A binder for this site on a DUF86 domain-containing protein from an Actinomycetota bacterium has to cover exposed aromatic and aliphatic side chains that lie close to charged ones. Burying the greasy surface is favorable, but stripping water from a neighboring charge is costly unless the binder supplies a partner.

Target sequence: MSWTISELRAELAQGDELMTTAISGGVEAFIANQADQDVVAWRLYRIAEGTCQLASEARGQYPTVAWPELRKLRNRLAHHFRTINPVFIFVYSAMDVPKMRHALRETTAP

Starting minibinder, 64 residues in three helices: NKKYNKLQKAVFSFFFKLEDISDKLSQKTIIKKLKTFLEKYAKILEKYFGEEESKDVRKFLKLL

This is the structural model for those sequences.
């Protein structure tokens, strides 16, 4: 089922806030905190899934987003969800979500 | 745009490759390799796309 760009933006906004809070203590605190890991992994998966469910026309409007790599990330999360080393959950959330949120911003003020 | 997209693909490729071998590495070694790569990435972003482009990467480096 296709997502709209608005649905993906909403998921990014909600997920980014939660992930930012969970990673703010640094990587060592994160790998010691299973609850934070579970929240972040789930939100990261939902965002990656949304990038895969976005219509191709909408993806074409944002060519600086690495859509094929995000599909690879989604596949890794789907297939290895319970075994991914939490350092990589930390890295993907901190690095890829803010870039995608920035890239998907509206270009002009209303 | 082409250079930016190539750089992003390379960053994902690095993360995926490091993840693939990470069960053979200590967490400390993984974090060190991430720091080394991200310091280089930040410099490349600054060189080709300006200082503003690296702000998030440098903020993240402080968390590693």
């Amino acid at each position: 089922m296709s997502w709209t760009i608005s649905e993906l933006r909403a998921e990014l906004a909600q997920g980014d806030e939660l992930m930012t809070t969970a990673i703010s203590g640094g990587v060592e605190a994160f790998i010691a905190n299973q609850a934070d890991q579970d929240v972040v992994a789930w939100r990261l998966y939902r965002i990656a899934e949304g990038t895969c469910q976005l219509a191709s026309e909408a993806r074409g409007q944002y060519p600086t987003v690495a859509w094929p790599e995000l599909r690879k990330l989604r596949n890794r999360l789907a297939h290895h969800f319970r075994t991914i080393n939490p350092v990589f959950i930390f890295v993907y959330s901190a690095m890829d979500v803010p870039k995608m949120r920035h890239a998907l911003r509206e270009t002009t003020a209303p | 745009n082409k250079k930016y997209n190539k750089l992003q693909k390379a960053v994902f490729s690095f993360f995926f490759k490091l993840e693939d071998i990470s069960d053979k590495l200590s967490q400390k070694t993984i974090i060190k390799k991430l720091k080394t790569f991200l310091e280089k990435y930040a410099k490349i972003l600054e060189k080709y796309f300006g200082e503003e482009e690296s702000k998030d990467v440098r903020k993240f480096l402080k968390l590693l």

All structures and binding effects here were computed rather than measured, and they may be mistaken.

In the starting model, the binder's first helix ran from target Thr64 past Tyr92 to Arg76 and Phe88, while the other helices covered target Val27, Phe90, Val91 and Met95. Each candidate carried two script-chosen substitutions in the binder and was compared with the parent sequence, the best design up to that point.

## Candidate 1: positions 56 and 60

Asp56 to Pro and Phe60 to Ala both fell in the third helix. Asp56 had no steady partner, whereas Phe60 lay against target Phe90, Val91, Ala94 and Met95. The candidate came out ahead in the prediction and became the parent sequence.

Pro56 met target Met95 and Lys99, while Ala60 kept only Ala94. New packing at 56 may have outweighed the lost ring, or the ring may have been crowding the interface.

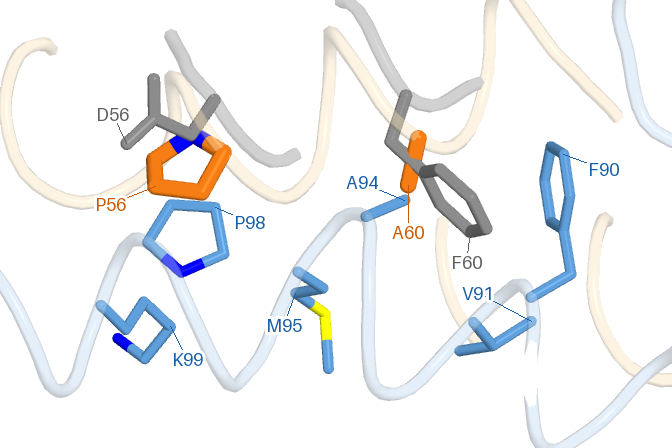
Phe60 to Ala and Asp56 to Pro, with old side chains in gray, new ones in orange, and target residues including Phe90, Ala94, Met95 and Lys99 in blue. These views use one predicted model apiece and draw its polar contacts as dashes; the text follows the consensus of the predictions, so the two can differ.

## Candidate 2: positions 8 and 16

The first helix received Gln8 to Met and Phe16 to Ala. Gln8 had hydrogen-bonded to the backbone of target Thr64, and Phe16 had covered target Lys72, Leu73 and Arg76. The modelled interaction got weaker, and the pair was dropped.

Met8 shifted to target Lys99, Ala16 hardly reached Arg76, and binder Asp20 lost its salt bridge to that arginine. Losing either the aromatic cover or the polar links could account for the result.

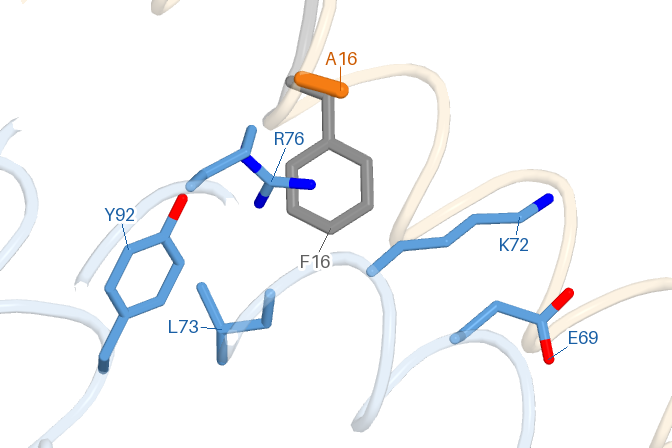
Phe16 to Ala beside target Lys72, Leu73 and Arg76.

## Candidate 3: positions 12 and 56

Phe12 to Tyr altered a first-helix ring resting on target Ala66 and Glu69, and Pro56 to Ser replaced the residue against target Met95 and Lys99. The prediction was essentially unchanged, so the parent sequence stayed.

Tyr12 formed a hydrogen bond to target Asp96, and Ser56 one to the Met95 backbone. These bonds perhaps only repaid the cost of taking hydroxyl groups out of water.

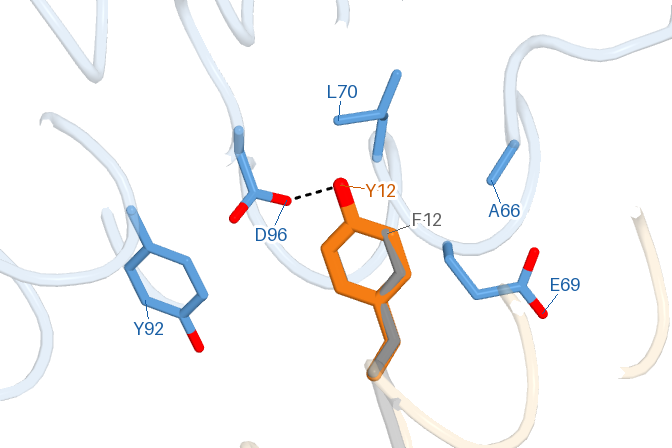
Phe12 to Tyr near target Ala66, Glu69 and Asp96.

## Candidate 4: positions 18 and 64

Leu18 to Gln changed a first-helix contact with target Phe88, while Leu64 to Trp enlarged the terminal residue lying on target Val27 and Phe90. A large predicted loss ruled the pair out.

Gln18 still met Phe88, but Trp64 exchanged Phe90 for target Val87 and Val91. The indole may have fitted poorly, and an amide was probably a poorer cover for Phe88 than leucine.

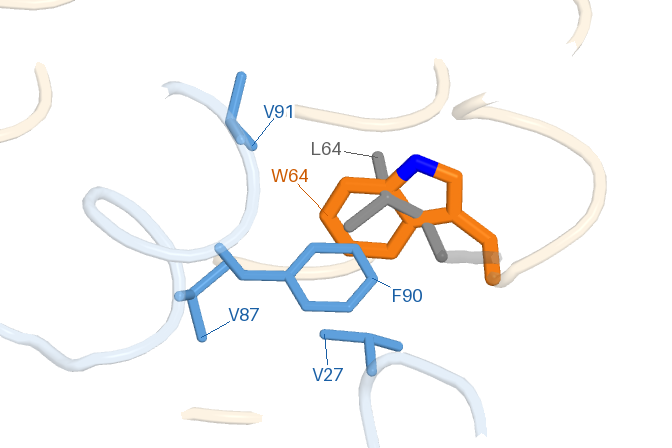
Leu64 to Trp among target Val27, Val87, Phe90 and Val91.

## Candidate 5: positions 15 and 56

Phe15 to Arg replaced a first-helix ring touching target Val91, Tyr92 and Met95. It came with Pro56 to Gln, beside target Met95 and Lys99. The pair was predicted to strengthen binding, and both were carried forward.

Arg15 stayed against Tyr92 and formed a salt bridge with target Asp96, while Gln56 lay on target Pro98 and Lys99. Arginine plausibly suited this spot because it can lie along an aromatic ring and still reach a carboxylate, although its contribution was not isolated.

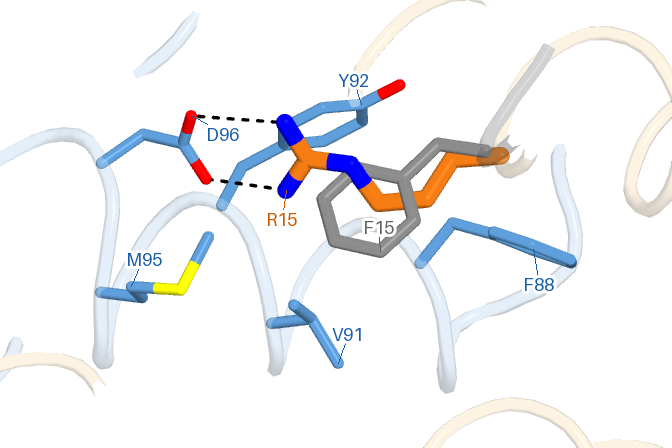
Phe15 to Arg with target Val91, Tyr92, Met95 and Asp96.

## Candidate 6: positions 1 and 64

Asn1 to Asp and Leu64 to Glu put acids at both ends of the chain. Asn1 had touched target Thr64, and Leu64 target Val27, Phe90 and Val91. This candidate came out far behind in the prediction.

Asp1 only grazed the target, Glu64 had no stable contact, and neighboring binder Leu63 lost some packing. The likely problem was a carboxylate preferring water to a hydrophobic patch.

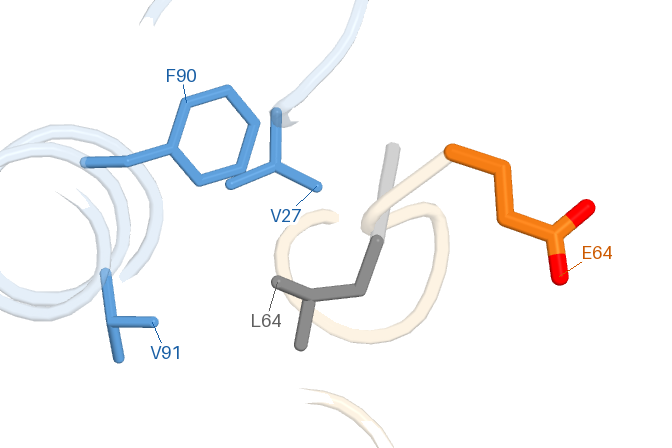
Leu64 to Glu near target Val27, Phe90 and Val91.

## Candidate 7: positions 19 and 64

Glu19 to Asp shortened a first-helix acid that paired with target Arg76 and touched Ile84 and Phe88. Leu64 to Ile reshaped the residue on target Val27, Phe90 and Val91. Predicted binding stayed about level, and neither was kept.

Asp19 preserved the salt bridge and added a hydrogen bond to the backbone of target Asn85. Ile64 retained only Phe90, so small gains and losses may have cancelled.

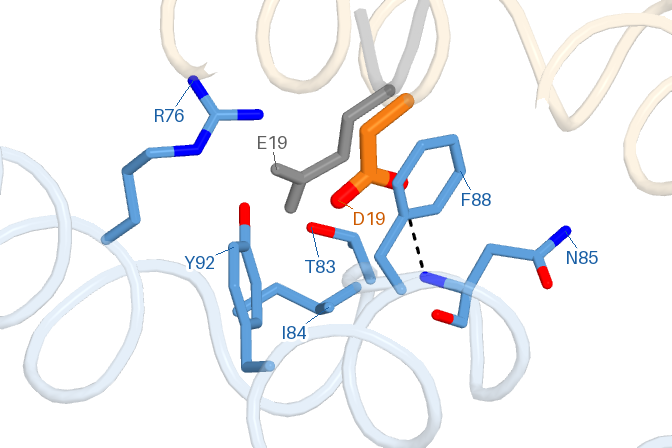
Glu19 to Asp beside target Arg76, Ile84, Asn85 and Phe88.

## Candidate 8: positions 56 and 64

Gln56 to Val replaced the amide lying on target Pro98 and Lys99, and Leu64 to Tyr the leucine on target Val27, Phe90 and Val91. Together they were predicted to weaken binding.

Val56 traded Pro98 for target Met95, and Tyr64 lost Val91. An aromatic ring may again have been awkward at the terminus, though the valine could share responsibility.

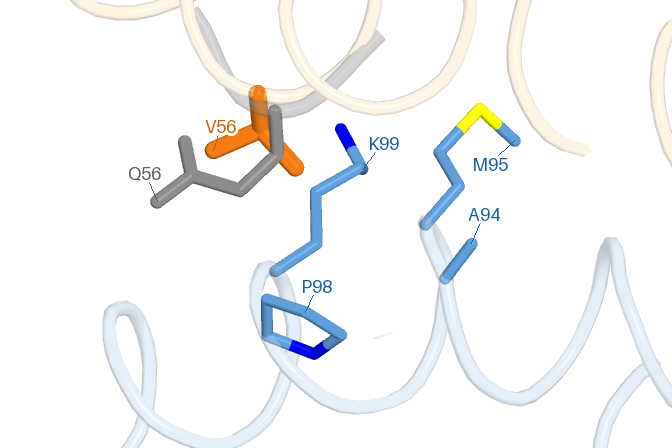
Gln56 to Val near target Met95, Pro98 and Lys99.

## Candidate 9: positions 15 and 19

Arg15 to Ala and Glu19 to Ile changed the residues paired with target Asp96 and Arg76, respectively. The modelled interaction got much weaker.

Both salt bridges disappeared. Ala15 scarcely reached target Phe88 and Tyr92, and Ile19 touched only Phe88. Giving up charge pairing and packing together probably explained the size of the loss.

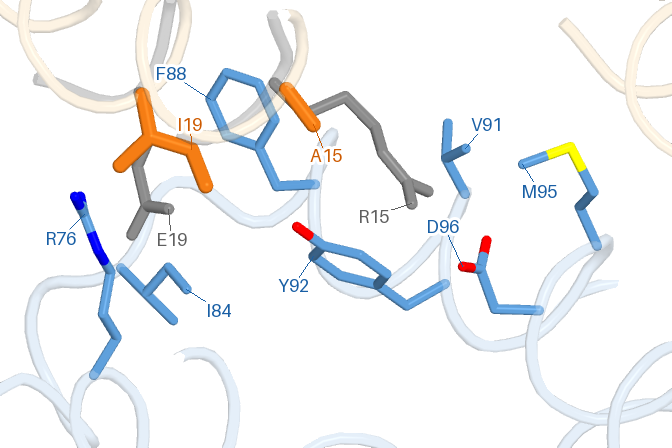
Glu19 to Ile and Arg15 to Ala with target Arg76, Phe88, Tyr92 and Asp96.

## Candidate 10: positions 15 and 64

Arg15 to Leu replaced the partner of target Tyr92 and Asp96, alongside Leu64 to Met at target Val27, Phe90 and Val91. The result was a predicted loss.

Leu15 lay on Val91 and Tyr92 but could not pair with Asp96, and Met64 kept only Phe90. Ile64 had been tolerated with that same reduced contact, which made the missing salt bridge the likelier cause.

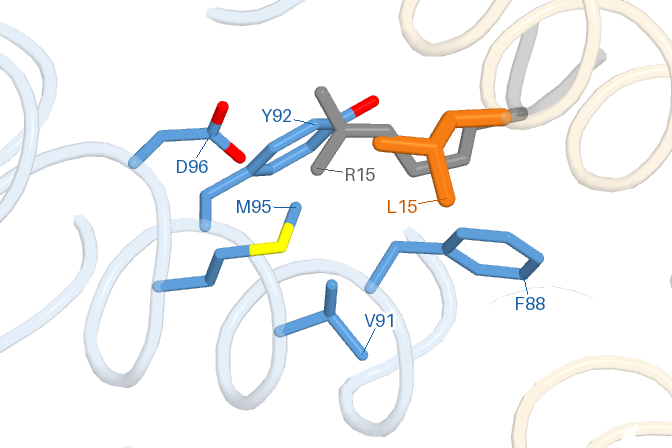
Arg15 to Leu beside target Val91, Tyr92 and Asp96.

## Candidate 11: positions 12 and 53

Phe12 to Tyr returned, now with Glu53 to Tyr in the third helix. Phe12 had contacted target Ala66, Glu69, Leu70 and Tyr92, while Glu53 only brushed target Lys99. The prediction hardly moved.

Tyr12 again hydrogen-bonded to target Asp96 but lost Leu70, and Tyr53 remained peripheral. The added hydroxyl appeared to offer no net benefit, and the parent sequence stood.

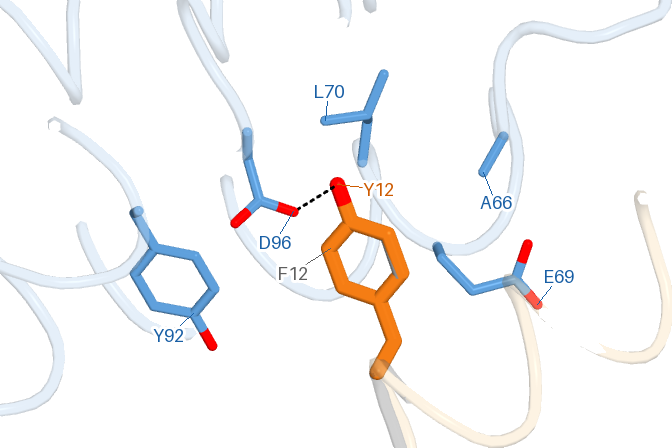
Phe12 to Tyr among target Ala66, Glu69, Leu70, Tyr92 and Asp96.

## Candidate 12: positions 18 and 19

Leu18 to Tyr and Glu19 to Met changed neighbors on target Phe88, the glutamate also pairing with target Arg76. The candidate roughly tied in the prediction and was not adopted.

Tyr18 stayed on Phe88, and Met19 spread across target Arg76, Ile84, Phe88 and Tyr92. Packing apparently could stand in for this salt bridge, perhaps because binder Asp20 still paired with Arg76.

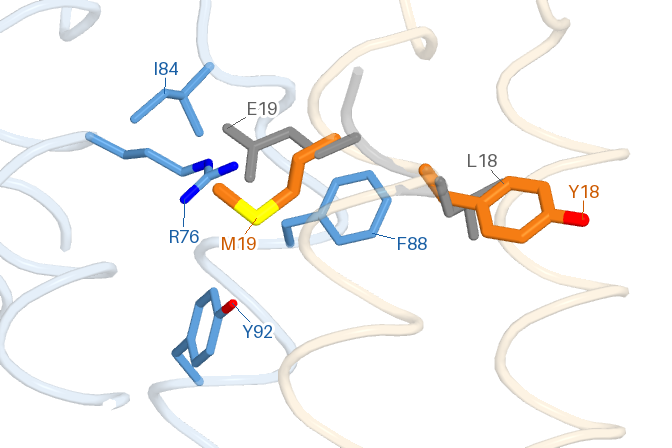
Glu19 to Met and Leu18 to Tyr with target Arg76, Ile84, Phe88 and Tyr92.

## Candidate 13: positions 12 and 63

Phe12 to Trp enlarged the ring on target Ala66, Glu69, Leu70 and Tyr92. Leu63 to Met altered a third-helix contact with target Ile23, Gly26 and Phe90. Modelled binding was about the same, leaving the parent sequence in place.

Trp12 additionally reached target Leu73 and Asp96. Met63 lost Gly26 but kept the backbone hydrogen bond to target Val27. Both sites seemed to accept another large hydrophobic residue.

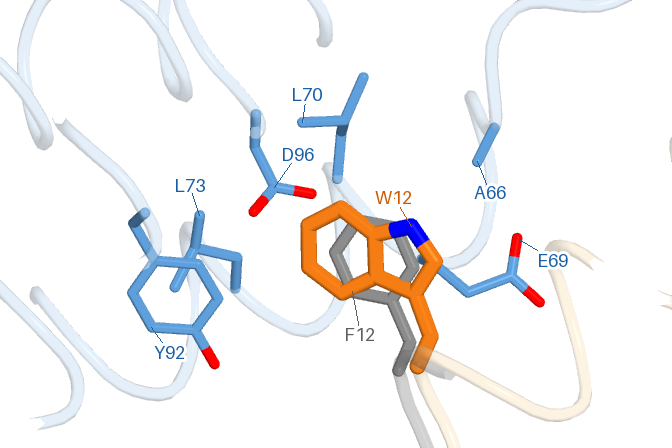
Phe12 to Trp near target Glu69, Leu70, Leu73, Tyr92 and Asp96.

## Candidate 14: positions 9 and 30

Lys9 to Glu reversed a first-helix charge beside target Glu69, and Ile30 to Val trimmed a second-helix contact with target Val87 and Phe88. There was no clear predicted change, and neither was retained.

Val30 kept both partners, while Glu9 sat close to the like charge of Glu69. The contacts did not explain why that repulsion carried no evident cost.

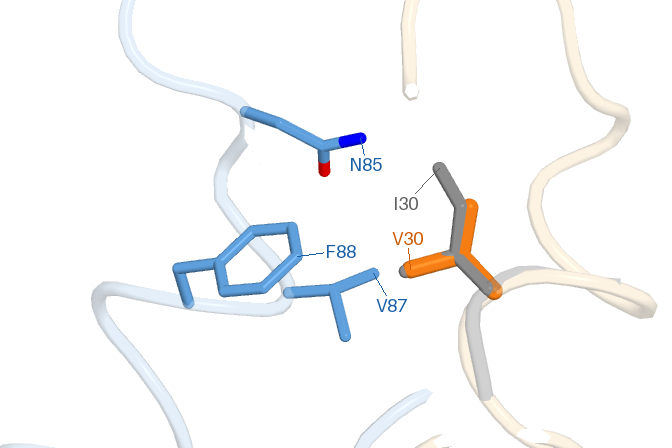
Ile30 to Val beside target Asn85, Val87 and Phe88.

## Candidate 15: positions 20 and 38

Asp20 to Glu lengthened a first-helix acid paired with target Arg76, and Leu38 to Trp enlarged a second-helix residue on target Met95. The pair came out behind in the prediction.

Glu20 kept the salt bridge. Trp38 held Met95 and reached target Val91, which binder Leu64 no longer touched, so the indole may have disturbed nearby packing.

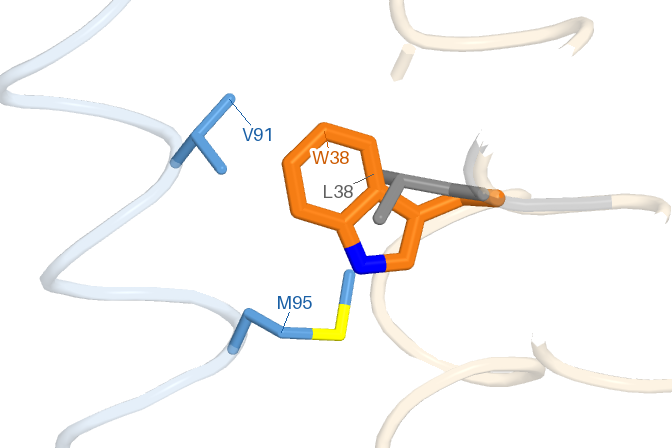
Leu38 to Trp against target Val91 and Met95.

## Candidate 16: positions 4 and 15

Tyr4 to Thr accompanied Arg15 to Tyr in the first helix. Tyr4 had touched target Thr64 and hydrogen-bonded to Lys99, while Arg15 had engaged target Tyr92 and Asp96. The combination was predicted to weaken binding.

Thr4 lost the Lys99 bond. Tyr15 packed broadly and hydrogen-bonded to Asp96, but a neutral hydroxyl may have been an incomplete replacement for a positive charge.

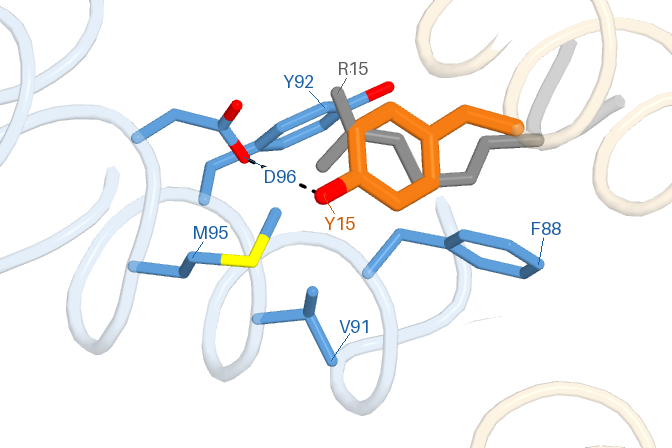
Arg15 to Tyr among target Val91, Tyr92, Met95 and Asp96.

## Candidate 17: positions 1 and 63

Asn1 to His changed the residue by target Thr64, and Leu63 to Met the one on target Ile23, Gly26 and Phe90. The modelled interaction held roughly steady, and the parent sequence was kept.

His1 added a contact with target Pro63, and Met63 again preserved the backbone bond to target Val27. Extra contact at a presumably mobile N-terminus seemed to matter little.

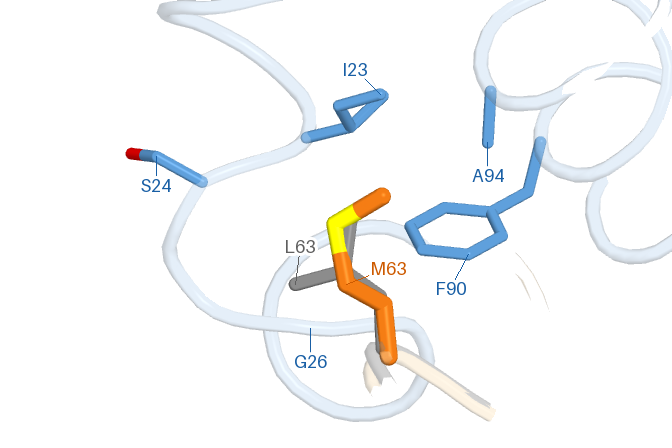
Leu63 to Met near target Ile23, Gly26 and Phe90.

## Candidate 18: positions 15 and 41

Arg15 to Leu, at target Tyr92 and Asp96, was paired with Tyr41 to Glu, where the second helix touched target Met95. A predicted loss followed.

Leu15 again lay on target Val91 and Tyr92 without a salt bridge, and Glu41 made no lasting contact. This fitted a preference for arginine at 15, although losing the tyrosine's cover of Met95 could also have contributed.

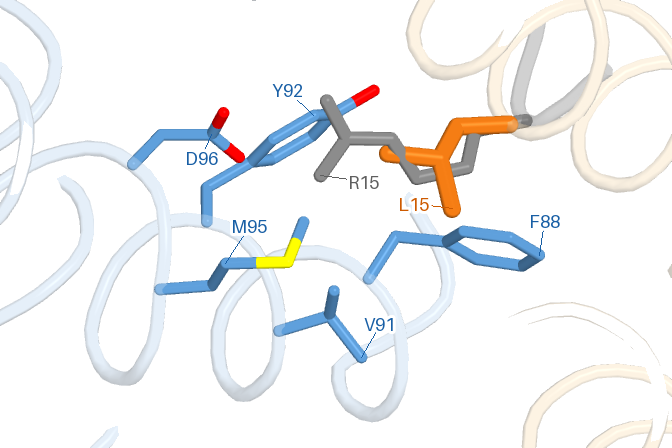
Arg15 to Leu with target Val91, Tyr92, Met95 and Asp96.

## The resulting design

Candidate 5 was the best overall and came out far ahead of the start in the prediction, with a confidently modelled interface. It carried Phe15 to Arg, Phe60 to Ala and, by way of proline, Asp56 to Gln.

Final sequence: NKKYNKLQKAVFSFRFKLEDISDKLSQKTIIKKLKTFLEKYAKILEKYFGEEESKQVRKALKLL

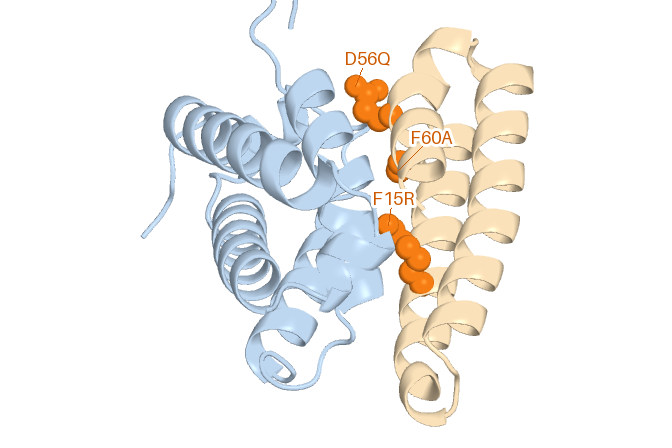
The final complex, with the target in pale blue, the binder in pale orange and the side chains that differ from the start as orange spheres.

## What this target wants

The predictions favored hydrophobic cover combined with well-placed charges, though paired substitutions left individual roles inferred. The clearest preference was for arginine at binder position 15, lying on target Tyr92 and pairing with Asp96. Every candidate that replaced it fell behind. Position 64 favored leucine on target Val27, Phe90 and Val91 and tolerated isoleucine, whereas candidates with glutamate, methionine or an aromatic residue there lost ground.

Around these, the favored binder had aromatic rings at 12 and 16, an acid at 20 facing target Arg76, and hydrophobic residues at 18, 30, 38, 41 and 63. Position 19 accepted either acid or methionine, and alanine sufficed at 60 alongside glutamine at 56. The predictions argued against stripping the ring from 16, crowding 38 with tryptophan, or placing acids against hydrophobic patches, and extra contacts or hydrogen bonds did not reliably bring a predicted gain.